The starting design was an 81-residue minibinder against the bacterial molybdopterin-guanine dinucleotide biosynthesis protein B.

Target: MRPVISVVGKSKSGKTTLVCKLIRELKSRGYKVSTVKHDVHGFDIDKPGKDTWKHGEAGASTVVISSPTKMAMIQQLEQEKTLDEILEKIEDADIILTEGYKREDKPKIEVVKTDRSTKPVCNPSELVAIASNDKNFEFEKTPVYHWDDARGLAKLIEKEFLSNT

Starting binder: SNEKTFYVQVTDPDGLTRVQPIAFDADSEGERARAREEFLALLRLSFPEVPEAELEELVDEVLGVIRNSAARYFWVTIMFH

Predicted complex (target, then binder):
């Protein structure tokens, strides 16, 4: 069970300075340090983020900003996330749609505007459907929908990926 | 140059989760402005009933943490109640 230690005091008493010194010292001893700042006064205070900026500068691996109406959590990462790693972070979705990632190995709906292209860029084997300004556009055996037909595309997605309900 | 990439995760009131990678050179004023606008656009889309000033305050606070950190990569989770 990880210890939680609160640094407390009146506004402008030097809390942030002490927190930053402790972050640096504990990090130098090999510990990963996270901070949480409770901002009772902060959603209307000019420049409310300066303390959390100092926590990040001091080397905190996670900075949390919390108020009655909002929360932000900023977590340092050692390297870029792959698409699969990003997808693993999404826990509460029945389906995930990506915008882009054309080179990733995922099923695709390609948008085709016929005055810019006569031919899709995706291989037919990757294509679930084409959404086009011209519903009469043809490409292999790929289903084509007018790009305004979101209901038809959603029904196809449901049939192909979300069946059994 | 001071390259930063952060992955913004938001869940809107209807339960839709969005994740948007944003990459920028934190030493470039133009790229900081672009990253700020991309971040705001995501928050406006996800939280249309939250006042603009409140979104701007949170975005600026988060970007300040990223800019002042030595790290290059970040995961950012945003919630409104």
């Amino acid at each position: 069970m990880r210890p939680v230690i609160s640094v407390v005091g009146k506004s402008k008493s030097g809390k942030t300075t002490l927190v930053c010194k402790l972050i640096r010292e504990l990090k130098s001893r090999g510990y990963k340090v996270s901070t949480v700042k409770h901002d009772v006064h902060g959603f209307d205070i000019d420049k409310p983020g300066k303390d959390t900026w100092k926590h990040g500068e001091a080397g905190a691996s996670t900075v949390v900003i919390s108020s009655p109406t909002k929360m932000a959590m900023i977590q340092q990462l050692e390297q870029e996330k792959t698409l699969d790693e990003i997808l693993e972070k999404i826990e509460d979705a029945d389906i995930i749609l990506t915008e882009g990632y054309k080179r990733e190995d995922k099923p695709k709906i390609e948008v085709v505007k016929t005055d810019r292209s006569t031919k899709p860029v995706c291989n037919p084997s990757e294509l679930v459907a084409i959404a086009s300004n011209d519903k009469n556009f043809e490409f292999e055996k790929t289903p084509v929908y007018h790009w305004d037909d979101a209901r038809g595309l959603a029904k196809l997605i449901e049939k192909e990926f979300l069946s059994n309900t | 140059s001071n390259e930063k990439t952060f992955y913004v995760q938001v869940t809107d009131p209807d339960g839709l989760t969005r994740v948007q990678p944003i990459a920028f050179d934190a030493d470039s004023e133009g790229e900081r402005a672009r990253a700020r606008e991309e971040f705001l656009a995501l928050l406006r889309l996800s939280f249309p009933e939250v006042p603009e000033a409140e979104l701007e305050e949170l975005v600026d606070e988060v970007l300040g943490v990223i800019r002042n950190s030595a790290a290059r990569y970040f995961w950012v989770t945003i919630m409104f109640h």

Every structure and every effect on binding described here is a computed estimate, plausible but never measured.

The binder's third strand lay alongside a target strand, with backbone hydrogen bonds from Y73, W75, T77, M79 and H81 to target L77, Q75, M73, M71 and T69. Binder Y7 and W75 covered a patch formed by target L77, K81 and I86, while the second helix rested against target W53, I65 and I74. Each candidate was made from the best design so far, called the template. Mutations always refer to the binder, as do residues not marked as the target's.

## Candidate 1

Y7F/D60E/N68G made predicted affinity fall sharply. Y7, in the first strand, had hydrogen-bonded to the backbone of target K81, which a phenylalanine side chain cannot do. N68 had leaned on target W53, and glycine removes that side chain while tending to loosen helices. Either loss could have mattered, but the candidate could not be placed reliably on the target.

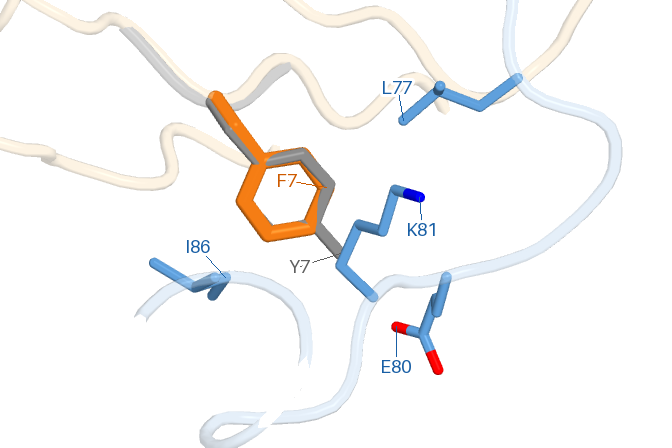
Y7F laid onto the template's pose, with the old side chain in gray, the new one in orange, and target L77, E80, K81 and I86 in blue. Throughout, dashed lines are the polar contacts of just the one model drawn; some don't hold up in repeat predictions, and the text doesn't count them.

## Candidate 2

With Y7H/V10T/I22F/M79A, predicted affinity fell. Histidine offers a smaller, more polar ring to target L77 and I86, and alanine lacks the reach that let M79 pack against target M71. V10 and I22 had made no lasting contact. The new binding geometry was uncertain, so the cause remained open.

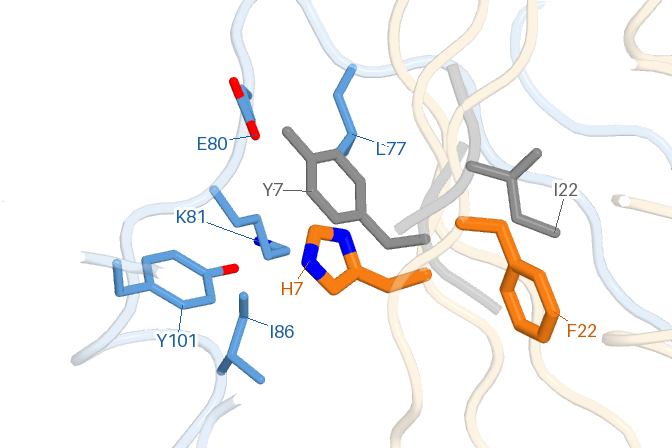
Y7H and I22F with target L77, E80, K81, I86 and Y101.

## Candidate 3

Y7R/E54H/V76L/M79S brought a large fall in predicted affinity. Arginine replaced the ring at position 7 with a flexible, charged chain, and E54H removed the charge that had paired with target K70. V76, against target I74, grew bulkier, while M79 shrank. No trustworthy arrangement emerged to separate these effects.

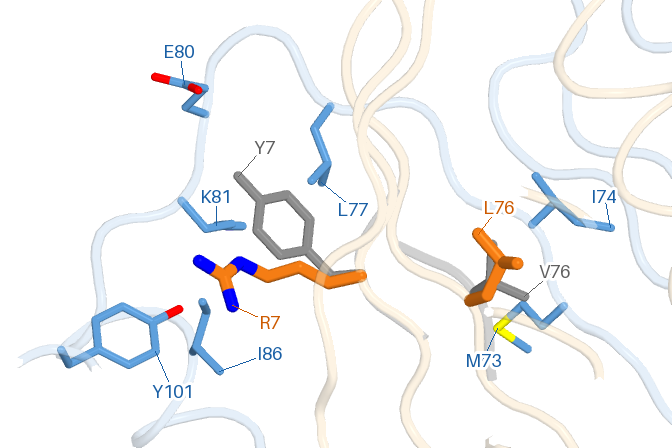
Y7R and V76L laid onto the template's pose, near target I74, L77, K81 and I86.

## Candidate 4

Predicted affinity rose with E3L/L16V/E61A, which became the template. Positions 3 and 16 had lacked steady partners. Now L3 packed against target F43, and V16, in the second strand, against target I23 and K27. In the second helix, A61 gave up the glutamate's contacts with target G49, T52 and W53 but still met target I65.

The binder also shifted. E54 lost its bonds to target T69 and K70, but T17 and V19 gained backbone hydrogen bonds with target T35, as did V19 with target K37. This extra strand pairing may explain the rise, although no single mutation can be credited.

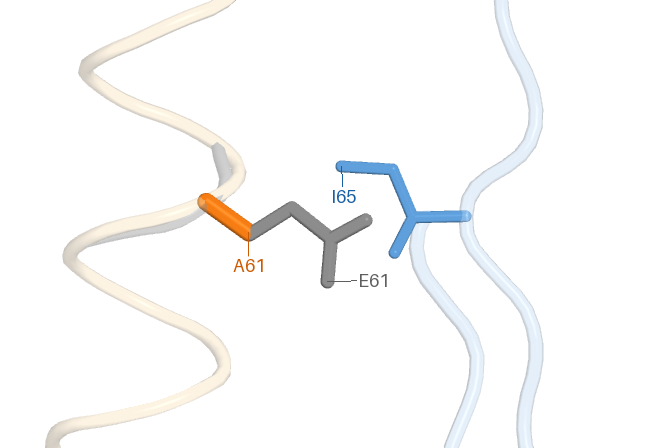
E61A beside target I65, with the old binder laid onto the new pose.

## Candidate 5

A23L/L58I/F74P sent predicted affinity far down. A23 had sat by target D39 and F43, L58 by target K70 and A72, and F74 against target I74 and Q76. The prediction did not settle on a complex, but proline is a natural suspect: it removes the aromatic ring and fits poorly within a strand.

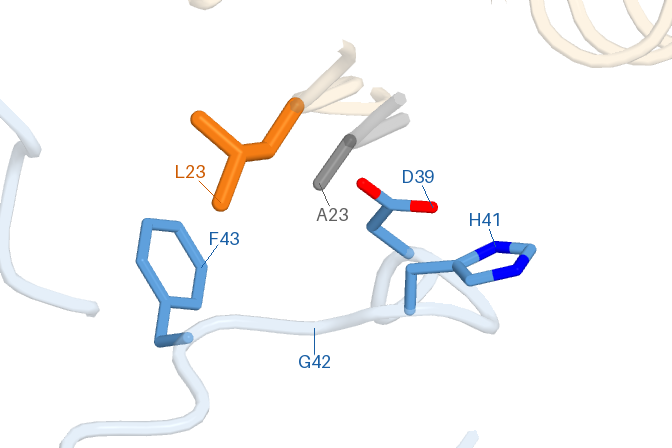
A23L with target D39, H41, G42 and F43.

## Candidate 6

Predicted affinity fell with V16L/E54D/T77S. Where valine had packed against target I23 and K27, leucine only grazed target K27 and V33. S77 kept its backbone bond to target M73 but lost the threonine's packing there. D54 formed a salt bridge with target K70, apparently too little compensation. Valine and threonine both branch close to the backbone, which favors strands and may suit these sites.

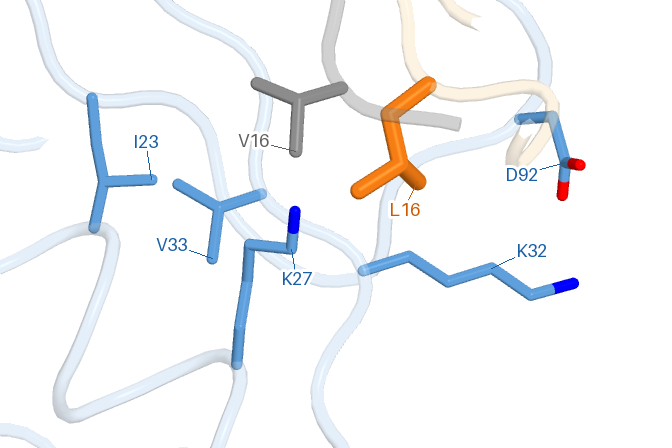
V16L with target I23, K27 and V33.

## Candidate 7

For V19Q/Y73M/T77Y/F80L, the fall in predicted affinity was steep. Glutamine put a polar group where V19 had met hydrophobic target I86 and I90. The other mutations altered third-strand residues that had packed against target L77 (Y73), M73 (T77) and K70 (F80). Both paired strands may have been disturbed, though the modelled placement was too doubtful to tell.

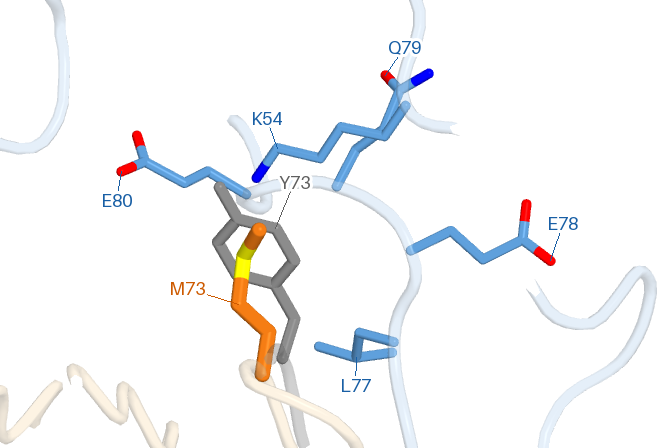
Y73M with target L77, E78, Q79 and E80.

## Candidate 8

Y7I/Q20W/D27S/V76W lowered predicted affinity greatly. Isoleucine lacks the ring and hydroxyl of Y7, and tryptophans added considerable bulk where Q20 had touched target K37 and V76 target I74. D27 had no regular partner. Lost packing and crowding are both plausible, but there was no dependable structure to check.

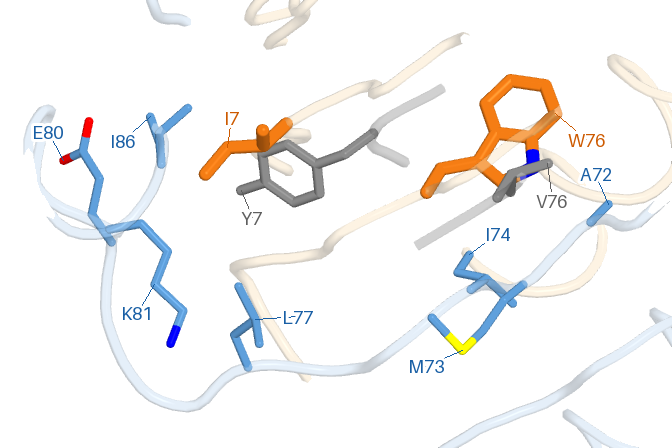
Y7I and V76W with target I74, L77, K81 and I86.

## Candidate 9

D14E/A23S/M79A/H81T raised predicted affinity, and all four mutations were carried forward. The loop residue S23 kept alanine's backbone bond to target D39 and added a side-chain hydrogen bond, a natural match of hydroxyl and carboxylate. T81 traded histidine's packing for hydrogen bonds to the backbone of target P68 and T69. E14 packed against target K27 in place of a salt bridge, and A79 retained only its backbone bond to target M71.

The new hydrogen bonds may have outweighed the losses. M79A had also appeared in candidate 2, a reminder that a group's result need not apply to each member.

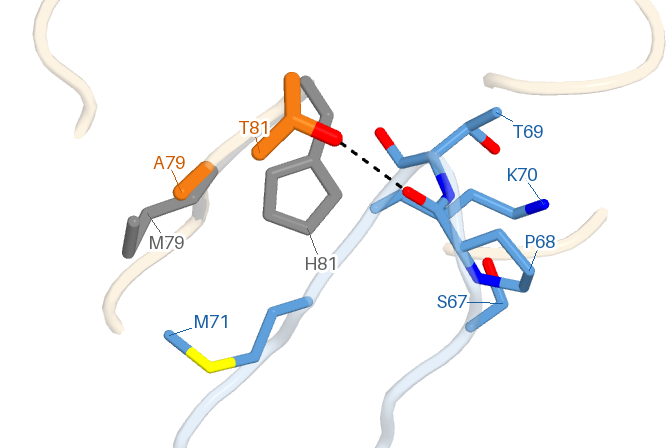
H81T and M79A with target P68, T69, K70 and M71.

## Candidate 10

Under L3I/Y7Q/F24Y/Y73L, predicted affinity fell a long way. Q7 still hydrogen-bonded to the backbone of target K81 but no longer packed against target L77, K81 or I86, suggesting that the bond alone cannot replace tyrosine. L73 kept its strand pairing and lost contact with target E80. I3 still met target F43, whereas Y24 lost the faint contact F24 had made there. Elsewhere, V19 came away from target I90.

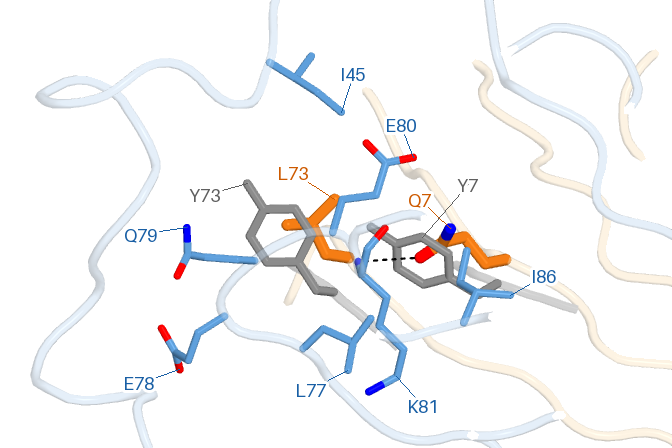
Y73L and Y7Q with target L77, Q79, E80, K81 and I86.

## Candidate 11

F6P/L55K/L58I/T81H gave a rise in predicted affinity and took over as the template. In the second helix, I58 kept leucine's contacts with target K70 and A72 and also reached target I65. The restored H81 packed against target T69 and K70 again, giving up threonine's side-chain bonds. Neither position 6 nor 55 held a steady contact before or after.

Better packing in this region may have offset the contacts that L3 and S23 lost with target F43, and I78 with target A72. The result also makes L58I a less likely culprit in candidate 5.

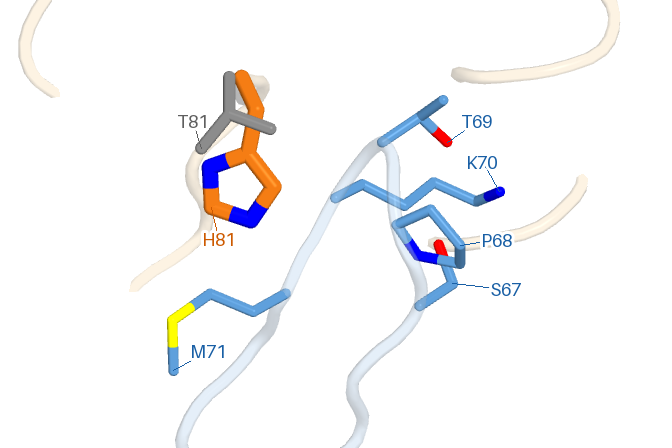
T81H with target P68, T69 and K70.

## Candidate 12

V19L/A70L/A79Y left predicted affinity about level, so the template stayed. L19 preserved its backbone bonds and its contact with target I86, while exchanging target I90 for target V36. Y79 restored packing against target M71, and position 70 remained at the fringe of the interface. The added bulk brought no evident net benefit.

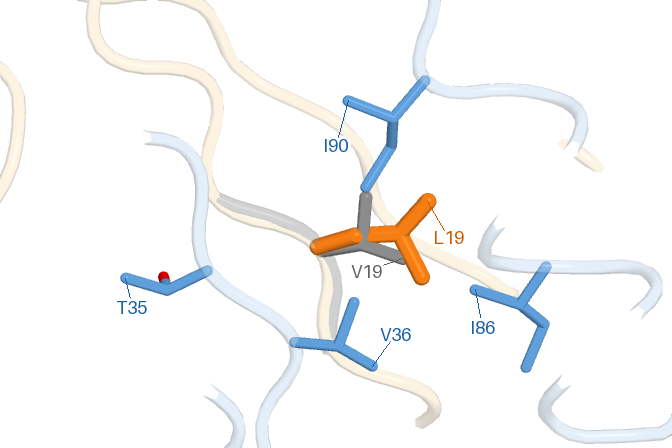
V19L with target T35, V36, I86 and I90.

## Candidate 13

Predicted affinity fell heavily with R34E/E57K/Y73F/I78E. E57K put a positive charge where glutamate had formed a salt bridge with target K70, and R34E reversed a charge beside target H41. Y73F removed a hydroxyl near target Q79 and E80. I78 had scarcely touched the target, so a charge there might instead have unsettled the binder's fold. With no credible model of the complex, these remained inferences.

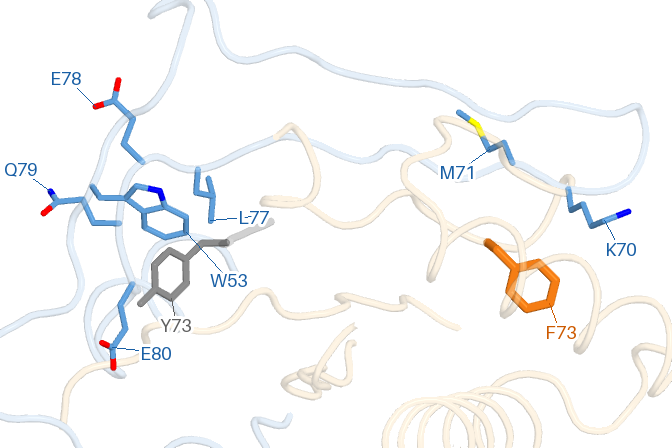
Y73F laid onto the template's pose, near target L77, Q79 and E80.

## Candidate 14

S23R/E54Q/I58M/Y73I led to a fall in predicted affinity. R23 lost serine's side-chain bond to target D39, although it gained a salt bridge with target E80. In the template, E54 had recovered its salt bridge with target K70, but neutral Q54 kept only the hydrogen bond to target T69. M58 exchanged target I65 for target M71, while I73 retained tyrosine's partners. Any of the lost contacts could have contributed.

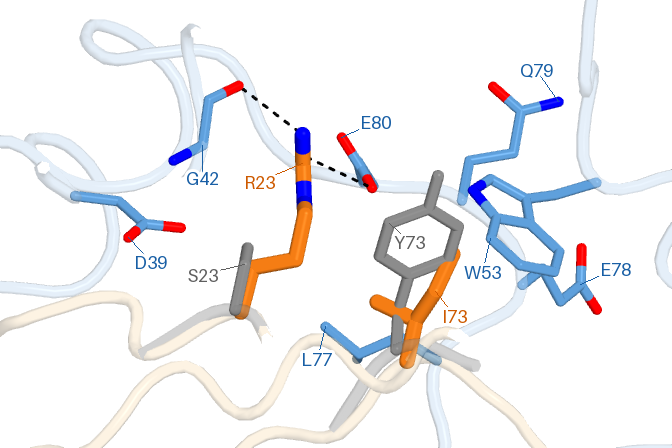
Y73I and S23R with target D39, L77, Q79 and E80.

## Candidate 15

With S23A/A61E/A79S, predicted affinity was essentially unchanged, and the template was kept. A23 lost the side-chain bond to target D39 but held the backbone one. E61 packed against target I65 as alanine had, and S79 maintained the pairing with target M71. Unless opposing effects cancelled, neither S23 nor A61 was essential by this stage, though each had arrived with a rise.

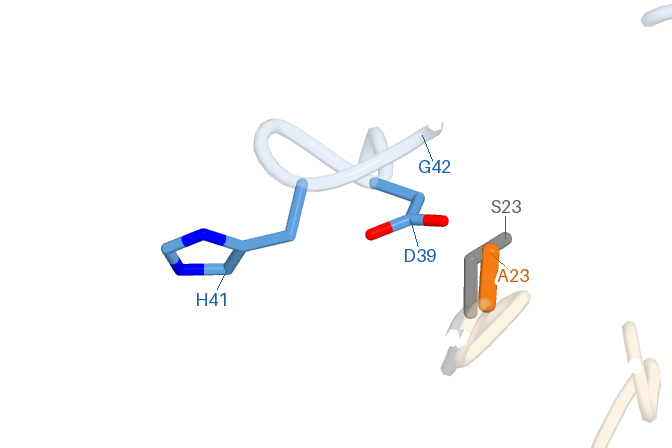
S23A with target D39, H41 and G42.

## The final design

Candidate 11 was the best overall, with predicted affinity far above that of the start. It carried E3L/F6P/D14E/L16V/A23S/L55K/L58I/E61A/M79A, position 81 having returned to histidine.

Final binder: SNLKTPYVQVTDPEGVTRVQPISFDADSEGERARAREEFLALLRLSFPEVPEAEKEEIVDAVLGVIRNSAARYFWVTIAFH

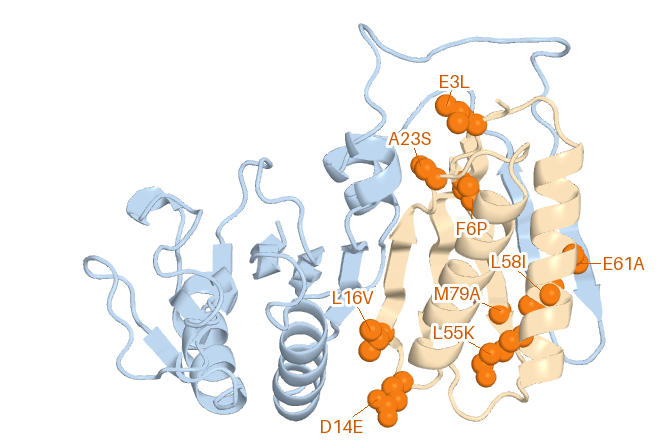
The final complex, with the target in pale blue, the binder in pale orange, and side chains that differ from the start as orange spheres.

The predictions favor a binder that pairs backbones with two stretches of this target: positions 73 to 81 along target T69 to L77, and positions 17 and 19 with target T35 and K37. Around that frame, they favor Y7 and W75 over target L77, K81 and I86. Every replacement of Y7 or Y73 accompanied a fall in predicted affinity, though always alongside other mutations, and W75 was never varied.

Compact hydrophobic side chains appear to suit the remaining patches: valine at 16 against target I23, valine or leucine at 19 against target I86, isoleucine at 58 against target I65, and valine at 76 against target I74. Glutamates at 54 and 57 complement target K70, with H81 packed nearby, and a small residue at 23 fits beside target D39. Positions 61 and 79 seem more permissive. The predictions argue against proline or added charge within the third strand, much larger side chains at 76 and 77, a polar residue at 19, and loss of negative charge near target K70.